Student: What surface does this nanobody cover on its target, coiled-coil domain-containing protein 58 from Spizellomyces?

The target sequence is: MMDPTVNPAVCEDFSLFKRVLKDLRTLDDNVVPRLNALTTRSVDLNKSCRAFYEQLDESYRHRERLISKCKHLTDERIATKRKQLEEQPNDIDLKLSIQADEAKARAINAEFTVEEILRERTSEVFKARCWGTLVSEDFWKVLR

The starting nanobody is: EVQLVESGGGLVQAGGSLRLSCVASGITKSRISMAWYRQPPGNERDWVATIIGNIPLYADSVKGRFTVSRDNAKNTLYLQMNSLEPEDTATYYCWDDSSDIWGQGTLVTVSS

Predicted starting complex, target first:
Amino acid sequence: MMDPTVNPAVCEDFSLFKRVLKDLRTLDDNVVPRLNALTTRSVDLNKSCRAFYEQLDESYRHRERLISKCKHLTDERIATKRKQLEEQPNDIDLKLSIQADEAKARAINAEFTVEEILRERTSEVFKARCWGTLVSEDFWKVLR
Amino acid sequence: EVQLVESGGGLVQAGGSLRLSCVASGITKSRISMAWYRQPPGNERDWVATIIGNIPLYADSVKGRFTVSRDNAKNTLYLQMNSLEPEDTATYYCWDDSSDIWGQGTLVTVSS
């Protein structure tokens, strides 16, 4: 059976990877208006805050998995090409291909820093609006 | 707990269309990433299409012919298959990334 964790083409096309990640980050981008709406309703605030926390948890775990998977696949491709280069050390095209993959790996890894920045902002808004919902500080940490 | 049930497979002539459905039941958590795979007779399972958030992704062999979509209210993932070719003959599987659960598959046979 084919390995179901083999990612689709999203990791091979960096612009597509960034578009997918941007779409998933909409939850954090809209955090202020969404949480402000919760605090102005007469509905059970604690229940609504808990539901939003669960949405964040699923989104954060999926984003971490996506970034980590694409970084891993790129690192594996680099390692494979470096072994090939050992057998053909004067292959200029292979060297340039490795350099391009290394730049891509650094760009993918930088997305973990973006995750950290977004979660810092979201945690501040969440704590202010959902003060009755206690969330551990570890929840806001990015798992690399 | 999470169960995926595919339907909509069958026999169709080349050039025809089919719409596959995958109904998810069980855990109420959000299903952020779901996909379609297919296994041609005697071959390995191949990726067909994925939907992540609102972004659809397609294998090159199906781009422009297949459309993946979902209805979150019904917990249903769809695959609209147009301009079917005999090479599309396979058992089609639905997959949920979050739970790593597969459906049982639905057979699509495209005759010339």

Tutor: It covers a loop near the target's N-terminus and neighbouring helices, where hydrophobic Val10, Leu16 and Val20 lie alongside acidic Asp23 and Glu58. Numbering runs sequentially along each chain, without an antibody scheme. Every structure and every verdict on binding here comes from prediction, not measurement.

Student: What happens with Ile55Asp and Leu57Met together in CDR2?

Tutor: The binder's Ile55 rests against target Val20, and its Leu57 against Val10 and Leu16. This mutant is predicted to be deleterious, so the starting design remains the current lead. It has no reliably modelled position on the target. Placing a charge against Val20 may be costly, but the effects of the mutations cannot be separated.

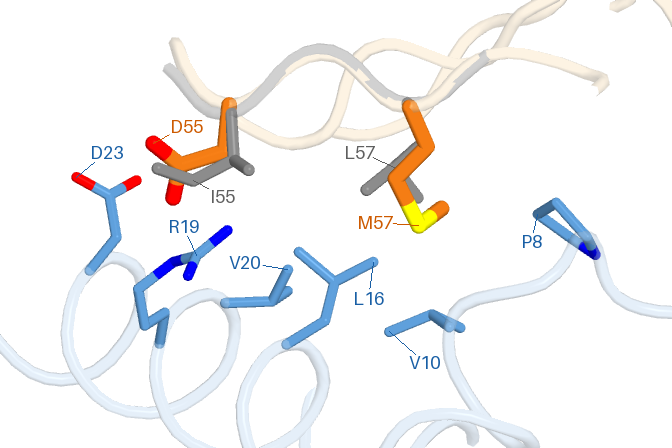
Ile55Asp and Leu57Met are laid onto the earlier pose near target Val10, Leu16 and Val20, with old side chains gray, new ones orange and target residues blue. These views use one predicted model apiece and draw its polar contacts as dashes; the text follows the consensus of the predictions, so the two can differ.

Student: And Ile55Glu alone?

Tutor: This replaces the same contact with target Val20, and it too is predicted to be deleterious. No dependable binding arrangement emerges. A carboxylate probably suits neither the hydrophobic valine nor the target's nearby Asp23.

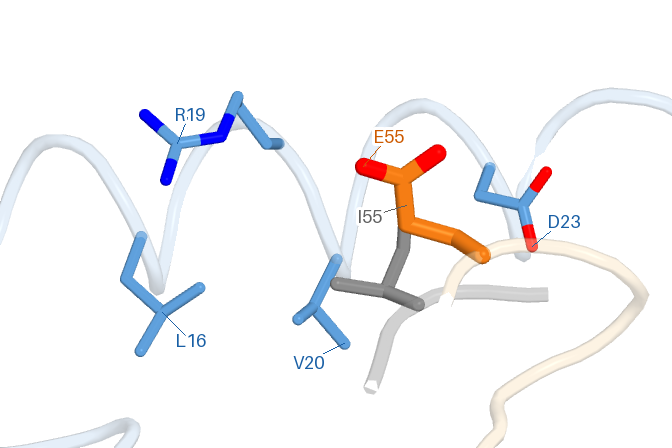
Ile55Glu is shown with target Leu16, Arg19, Val20 and Asp23.

Student: What about Thr50Phe, also in CDR2?

Tutor: Thr50 makes no consistent contact with the target. The mutation is predicted to be strongly beneficial, and this mutant becomes the current lead. Phe50 lies against Asn7 in the target's loop, suggesting that the ring spans a gap threonine cannot. Elsewhere, binder Asn54 settles against target Asp23, while binder Ile52 loses target Leu24.

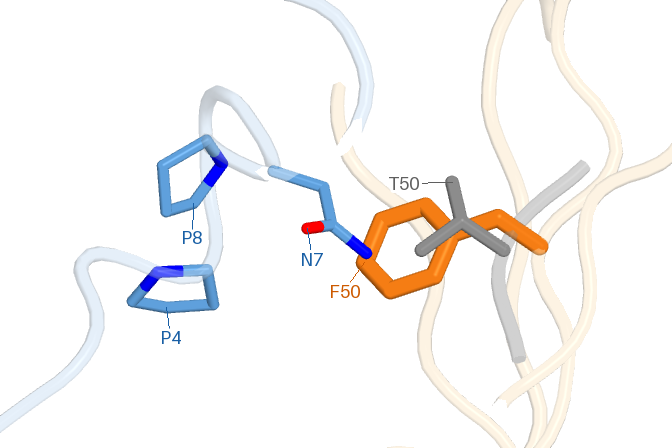
Thr50Phe is shown with target Pro4, Asn7 and Pro8.

Student: How does Ser30Pro in CDR1 fare?

Tutor: Ser30 only grazes target Glu58. Proline is predicted to be beneficial and joins Phe50 in the current lead. It nestles against Glu54 and Gln55 on a target helix. Its ring probably offers more surface to those side chains, and its restricted backbone may also steady the binder's loop.

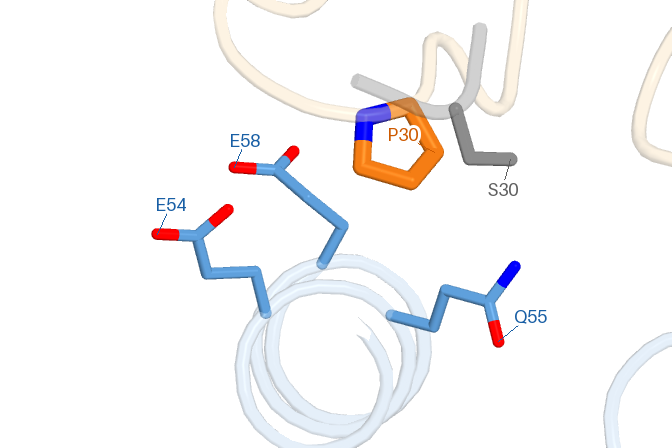
Ser30Pro appears beside target Glu54, Gln55 and Glu58.

Student: What if Asn54Ala is combined with Ser98Ile?

Tutor: In CDR2, Asn54 touches target Asp23 and hydrogen-bonds to it through backbone and side chain. In CDR3, Ser98 hydrogen-bonds to target Glu58. The pair is predicted to be strongly deleterious, and the complex is too uncertain to read contacts from. Removing polar partners from acidic residues is a plausible cause, though neither mutation can be blamed individually.

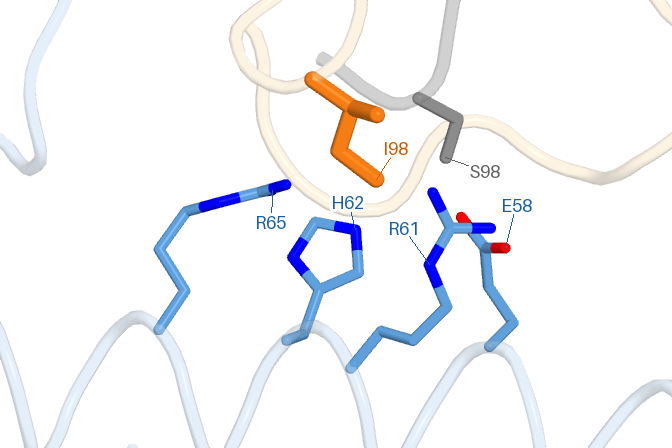
Ser98Ile is shown with target Glu58, Arg61, His62 and Arg65.

Student: And Ile52Phe with Asn54His, both in CDR2?

Tutor: Ile52 sits against target Val20, while Asn54 bonds to Asp23. The prediction is strongly deleterious. Yet Phe52 still meets Val20, His54 keeps the interactions with Asp23, and binder Ser33 gains a hydrogen bond to target His62. The contacts do not explain this result.

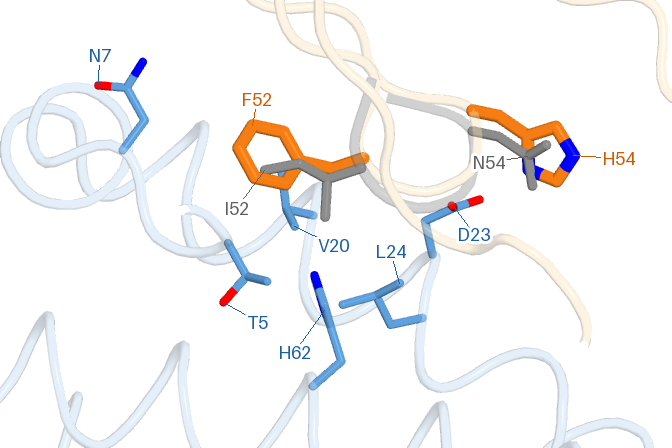
Ile52Phe and Asn54His appear among target Val20, Asp23, Leu24 and His62.

Student: What does Asn54Ser do?

Tutor: It shortens the side chain that lies against target Asp23 and bonds to it. This is predicted to be neutral, and the current lead keeps Asn54. Serine gives up the packing but preserves the hydrogen bonds, so a small donor seems sufficient here.

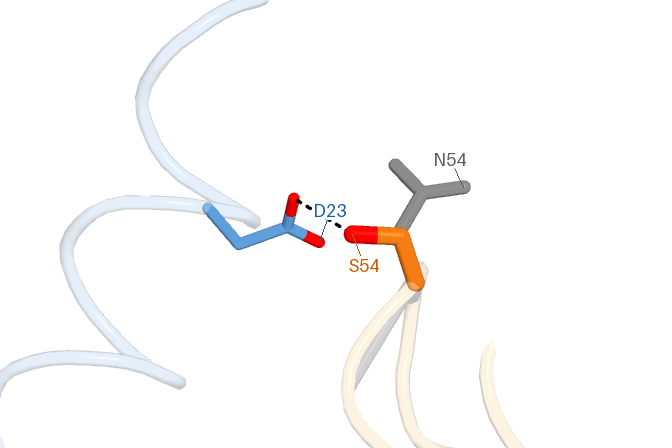
Asn54Ser is shown beside target Asp23.

Student: How about Ile55Met?

Tutor: In the current lead, Ile55 touches target Val20 and Asp23. Methionine is predicted to be strongly deleterious, and the mutant cannot be placed with confidence. Since methionine is uncharged, charge cannot account for every setback at this position. The site may need isoleucine's compact, branched shape as well as its hydrophobicity.

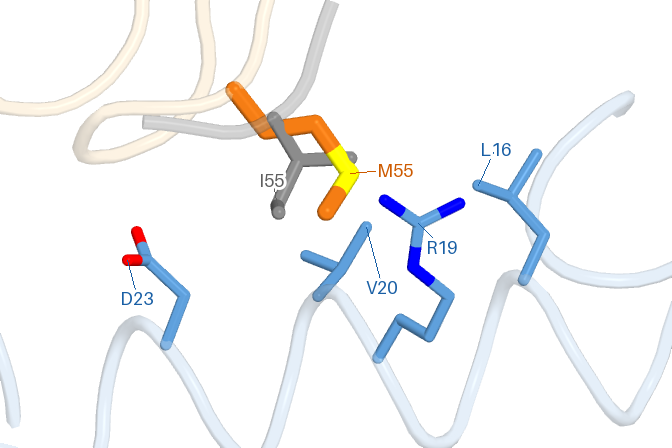
Ile55Met is drawn with target Leu16, Arg19, Val20 and Asp23.

Student: What comes of Phe50Val?

Tutor: Phe50 supplies the ring against target Asn7. Exchanging it for valine is predicted to be strongly deleterious. Val50 scarcely reaches Asn7, probably because it is too short, and binder Asp97 loses a hydrogen bond to target His62. New contacts from binder Tyr37 to target Pro4 and binder Leu57 to target Val10 do not compensate.

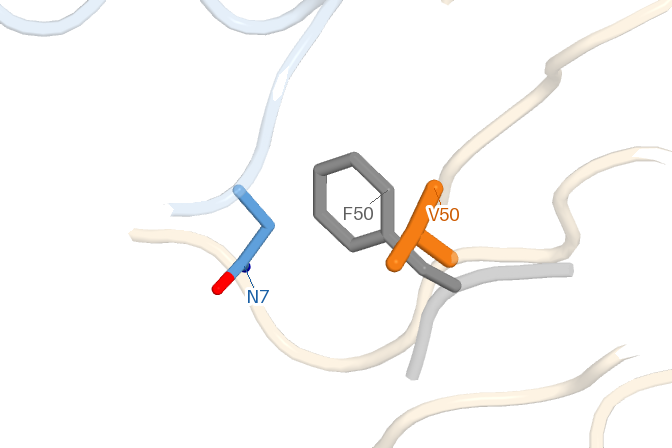
Phe50Val appears next to target Asn7.

Student: And Phe50Leu?

Tutor: The same contact with target Asn7 is at stake, and leucine is likewise predicted to be strongly deleterious. It only brushes Asn7, and the binder's framework Trp47 loses target Ala9, although binder Ile52 and Leu57 pick up target His62 and Val10, respectively. Hydrophobicity alone seems insufficient without phenylalanine's reach and flat face.

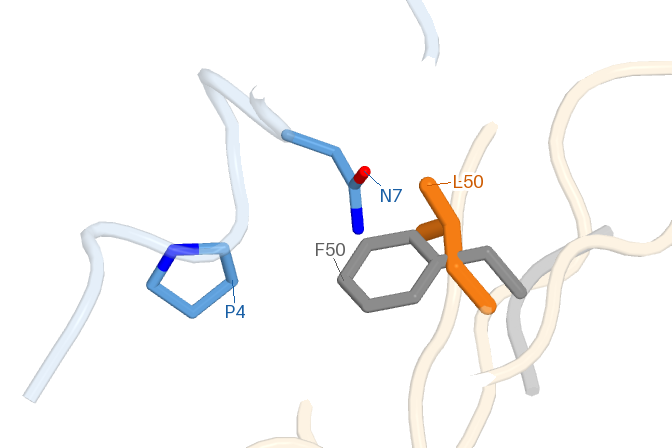
Phe50Leu is shown with target Pro4 and Asn7.

Student: What about Phe50Trp together with Ser98Leu?

Tutor: Phe50 leans on target Asn7, and Ser98 hydrogen-bonds to target Glu58. This mutant is predicted to be strongly deleterious, with no trustworthy placement on the target. Tryptophan may be too bulky, or leucine may be ill suited to its charged surroundings, but the pairing leaves the cause open.

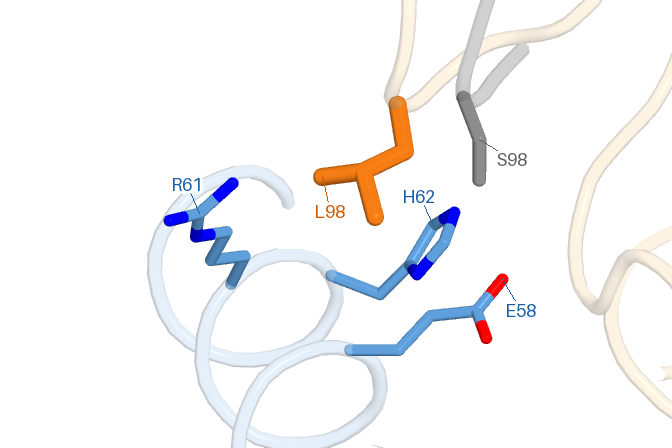
Ser98Leu is drawn with target Glu58, Arg61 and His62.

Student: How do Asp97Glu and Ser99Asn in CDR3 fare?

Tutor: Asp97 touches target Thr5, hydrogen-bonds to His62 and forms a salt bridge with Arg65, whereas Ser99 has no lasting target contact. Together the mutations are predicted to be beneficial, and both enter the current lead.

Glu97 only skims target Thr5, Val6 and His62, and Asn99 finds no steady partner. Binder Leu57 gains contact with target Ala9 and Val10. However, binder Ser33 and Trp95 lose target His62 and Thr5, respectively, and Ser98 loses its bond to Glu58. The nanobody may settle toward the hydrophobic patch, but the contacts do not clearly explain the gain, and neither mutation can take sole credit.

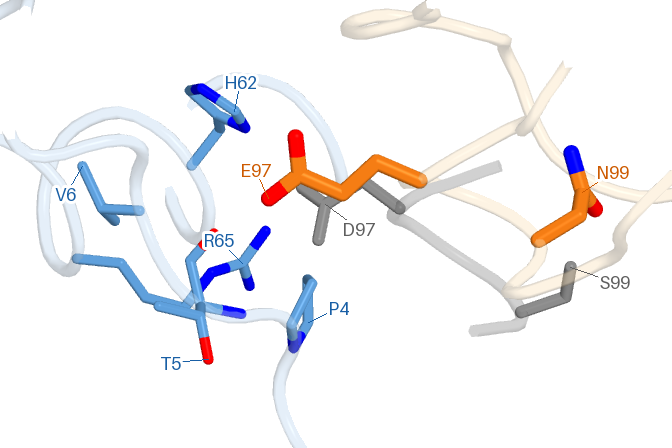
Asp97Glu and Ser99Asn appear with target Pro4, Thr5, Val6, His62 and Arg65.

Student: What does Ser98Asn do on that background?

Tutor: Ser98 now makes only glancing contact with target Glu58. The mutation is predicted to be neutral and is not carried forward. Asn98 lies against Glu58 and hydrogen-bonds to it, and binder Ile32 gains target Ser59. The new bond may merely repay the cost of displacing water from these polar groups.

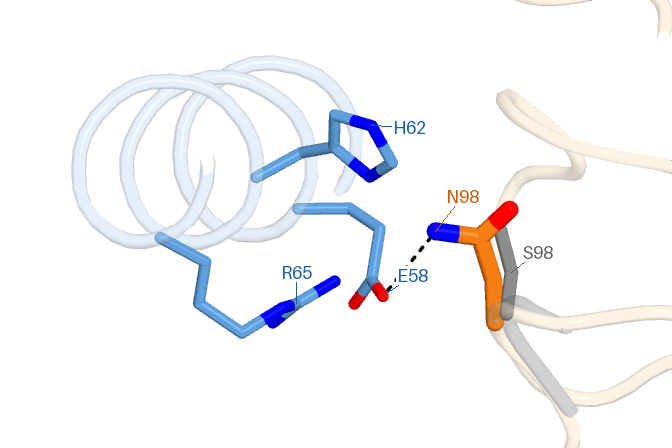
Ser98Asn is shown with target Glu58, His62 and Arg65.

Student: And Ser98Asp?

Tutor: Starting from the same light contact with target Glu58, this mutation is predicted to be strongly deleterious. Asp98 gains a hydrogen bond to target His62 and a salt bridge with Arg65, but brings its negative charge close to Glu58. Because similarly sized asparagine is tolerated, repulsion is the likely cause. Binder Leu57 also loses target Ala9, while binder Ile32 gains target Ser59 and binder Glu97 bonds to the backbone of target Val6.

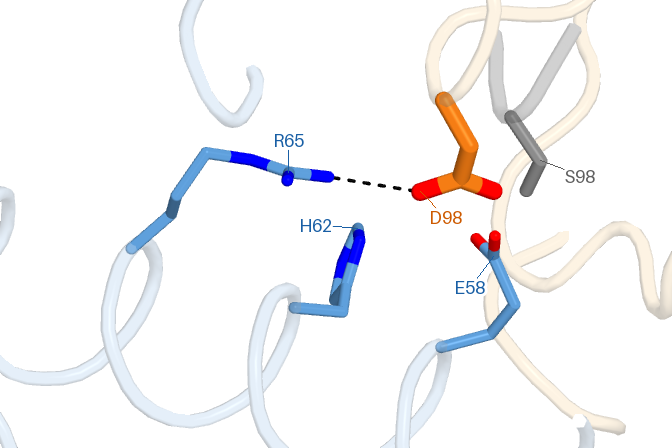
Ser98Asp is drawn with target Glu58, His62 and Arg65.

Student: What happens when Asn54Ser is made in the current lead, with its altered CDR3?

Tutor: Asn54 still hydrogen-bonds to target Asp23 through backbone and side chain. Serine is again predicted to be neutral, so asparagine stays. Ser54 preserves those bonds, which probably explains the tolerance. At target Glu58, binder Ser98 regains its hydrogen bond while binder Lys29 loses contact.

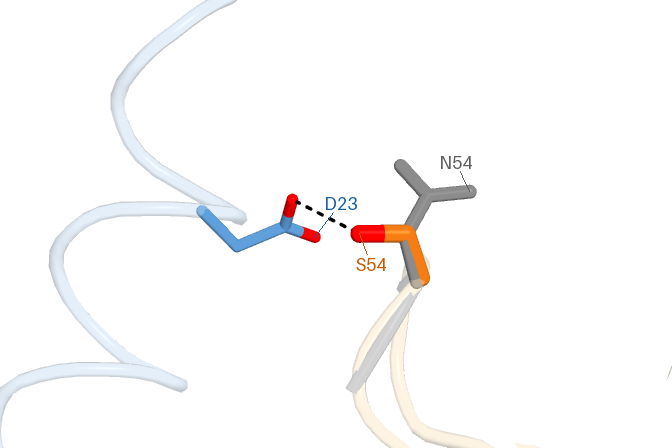
Asn54Ser appears next to target Asp23.

Student: Which design comes out best overall?

Tutor: The one carrying Ser30Pro, Thr50Phe, Asp97Glu and Ser99Asn. Together these mutations are predicted to be strongly beneficial relative to the start, and the interface is modelled with confidence.

Its sequence is: EVQLVESGGGLVQAGGSLRLSCVASGITKPRISMAWYRQPPGNERDWVAFIIGNIPLYADSVKGRFTVSRDNAKNTLYLQMNSLEPEDTATYYCWDESNDIWGQGTLVTVSS

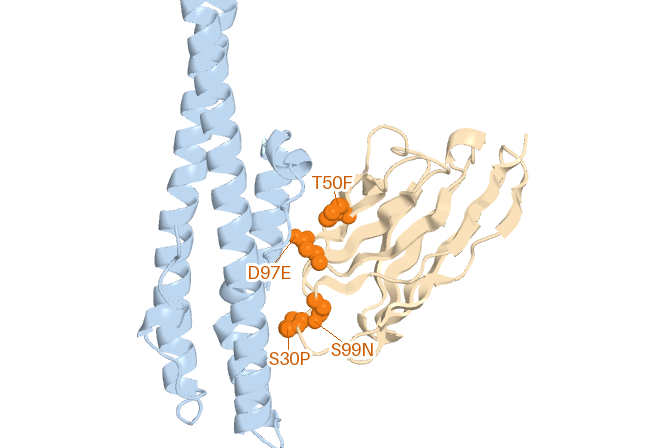
The whole final complex shows the target in pale blue and the binder in pale orange, with side chains that differ from the start as orange spheres.

Student: So what does this target want from a binder?

Tutor: The predictions favor a closely fitted CDR2. That means phenylalanine at binder position 50 against target Asn7, isoleucine at 55 against Val20, and a small hydrogen-bond donor, asparagine or serine, at 54 facing Asp23. Binder Ile52 and Leu57 cover more of the hydrophobic patch, while binder Trp47 and Trp95 meet the target's N-terminal region, though no mutant isolates their roles.

In CDR1, they favor proline at 30 against target Glu54 and Gln55. In CDR3, they favor Glu97 and Asn99 as a pair, with an uncharged polar residue at 98.

They argue against smaller aliphatic residues at 50, acids or methionine at 55, larger rings at 52 and 54 together, and aspartate at 98 beside target Glu58. Hydrophobic residues at 98 are suspect too, though they appear only alongside other mutations. On this surface, predicted binding seems to depend more on shape and compatible charge than on added hydrogen bonds or salt bridges.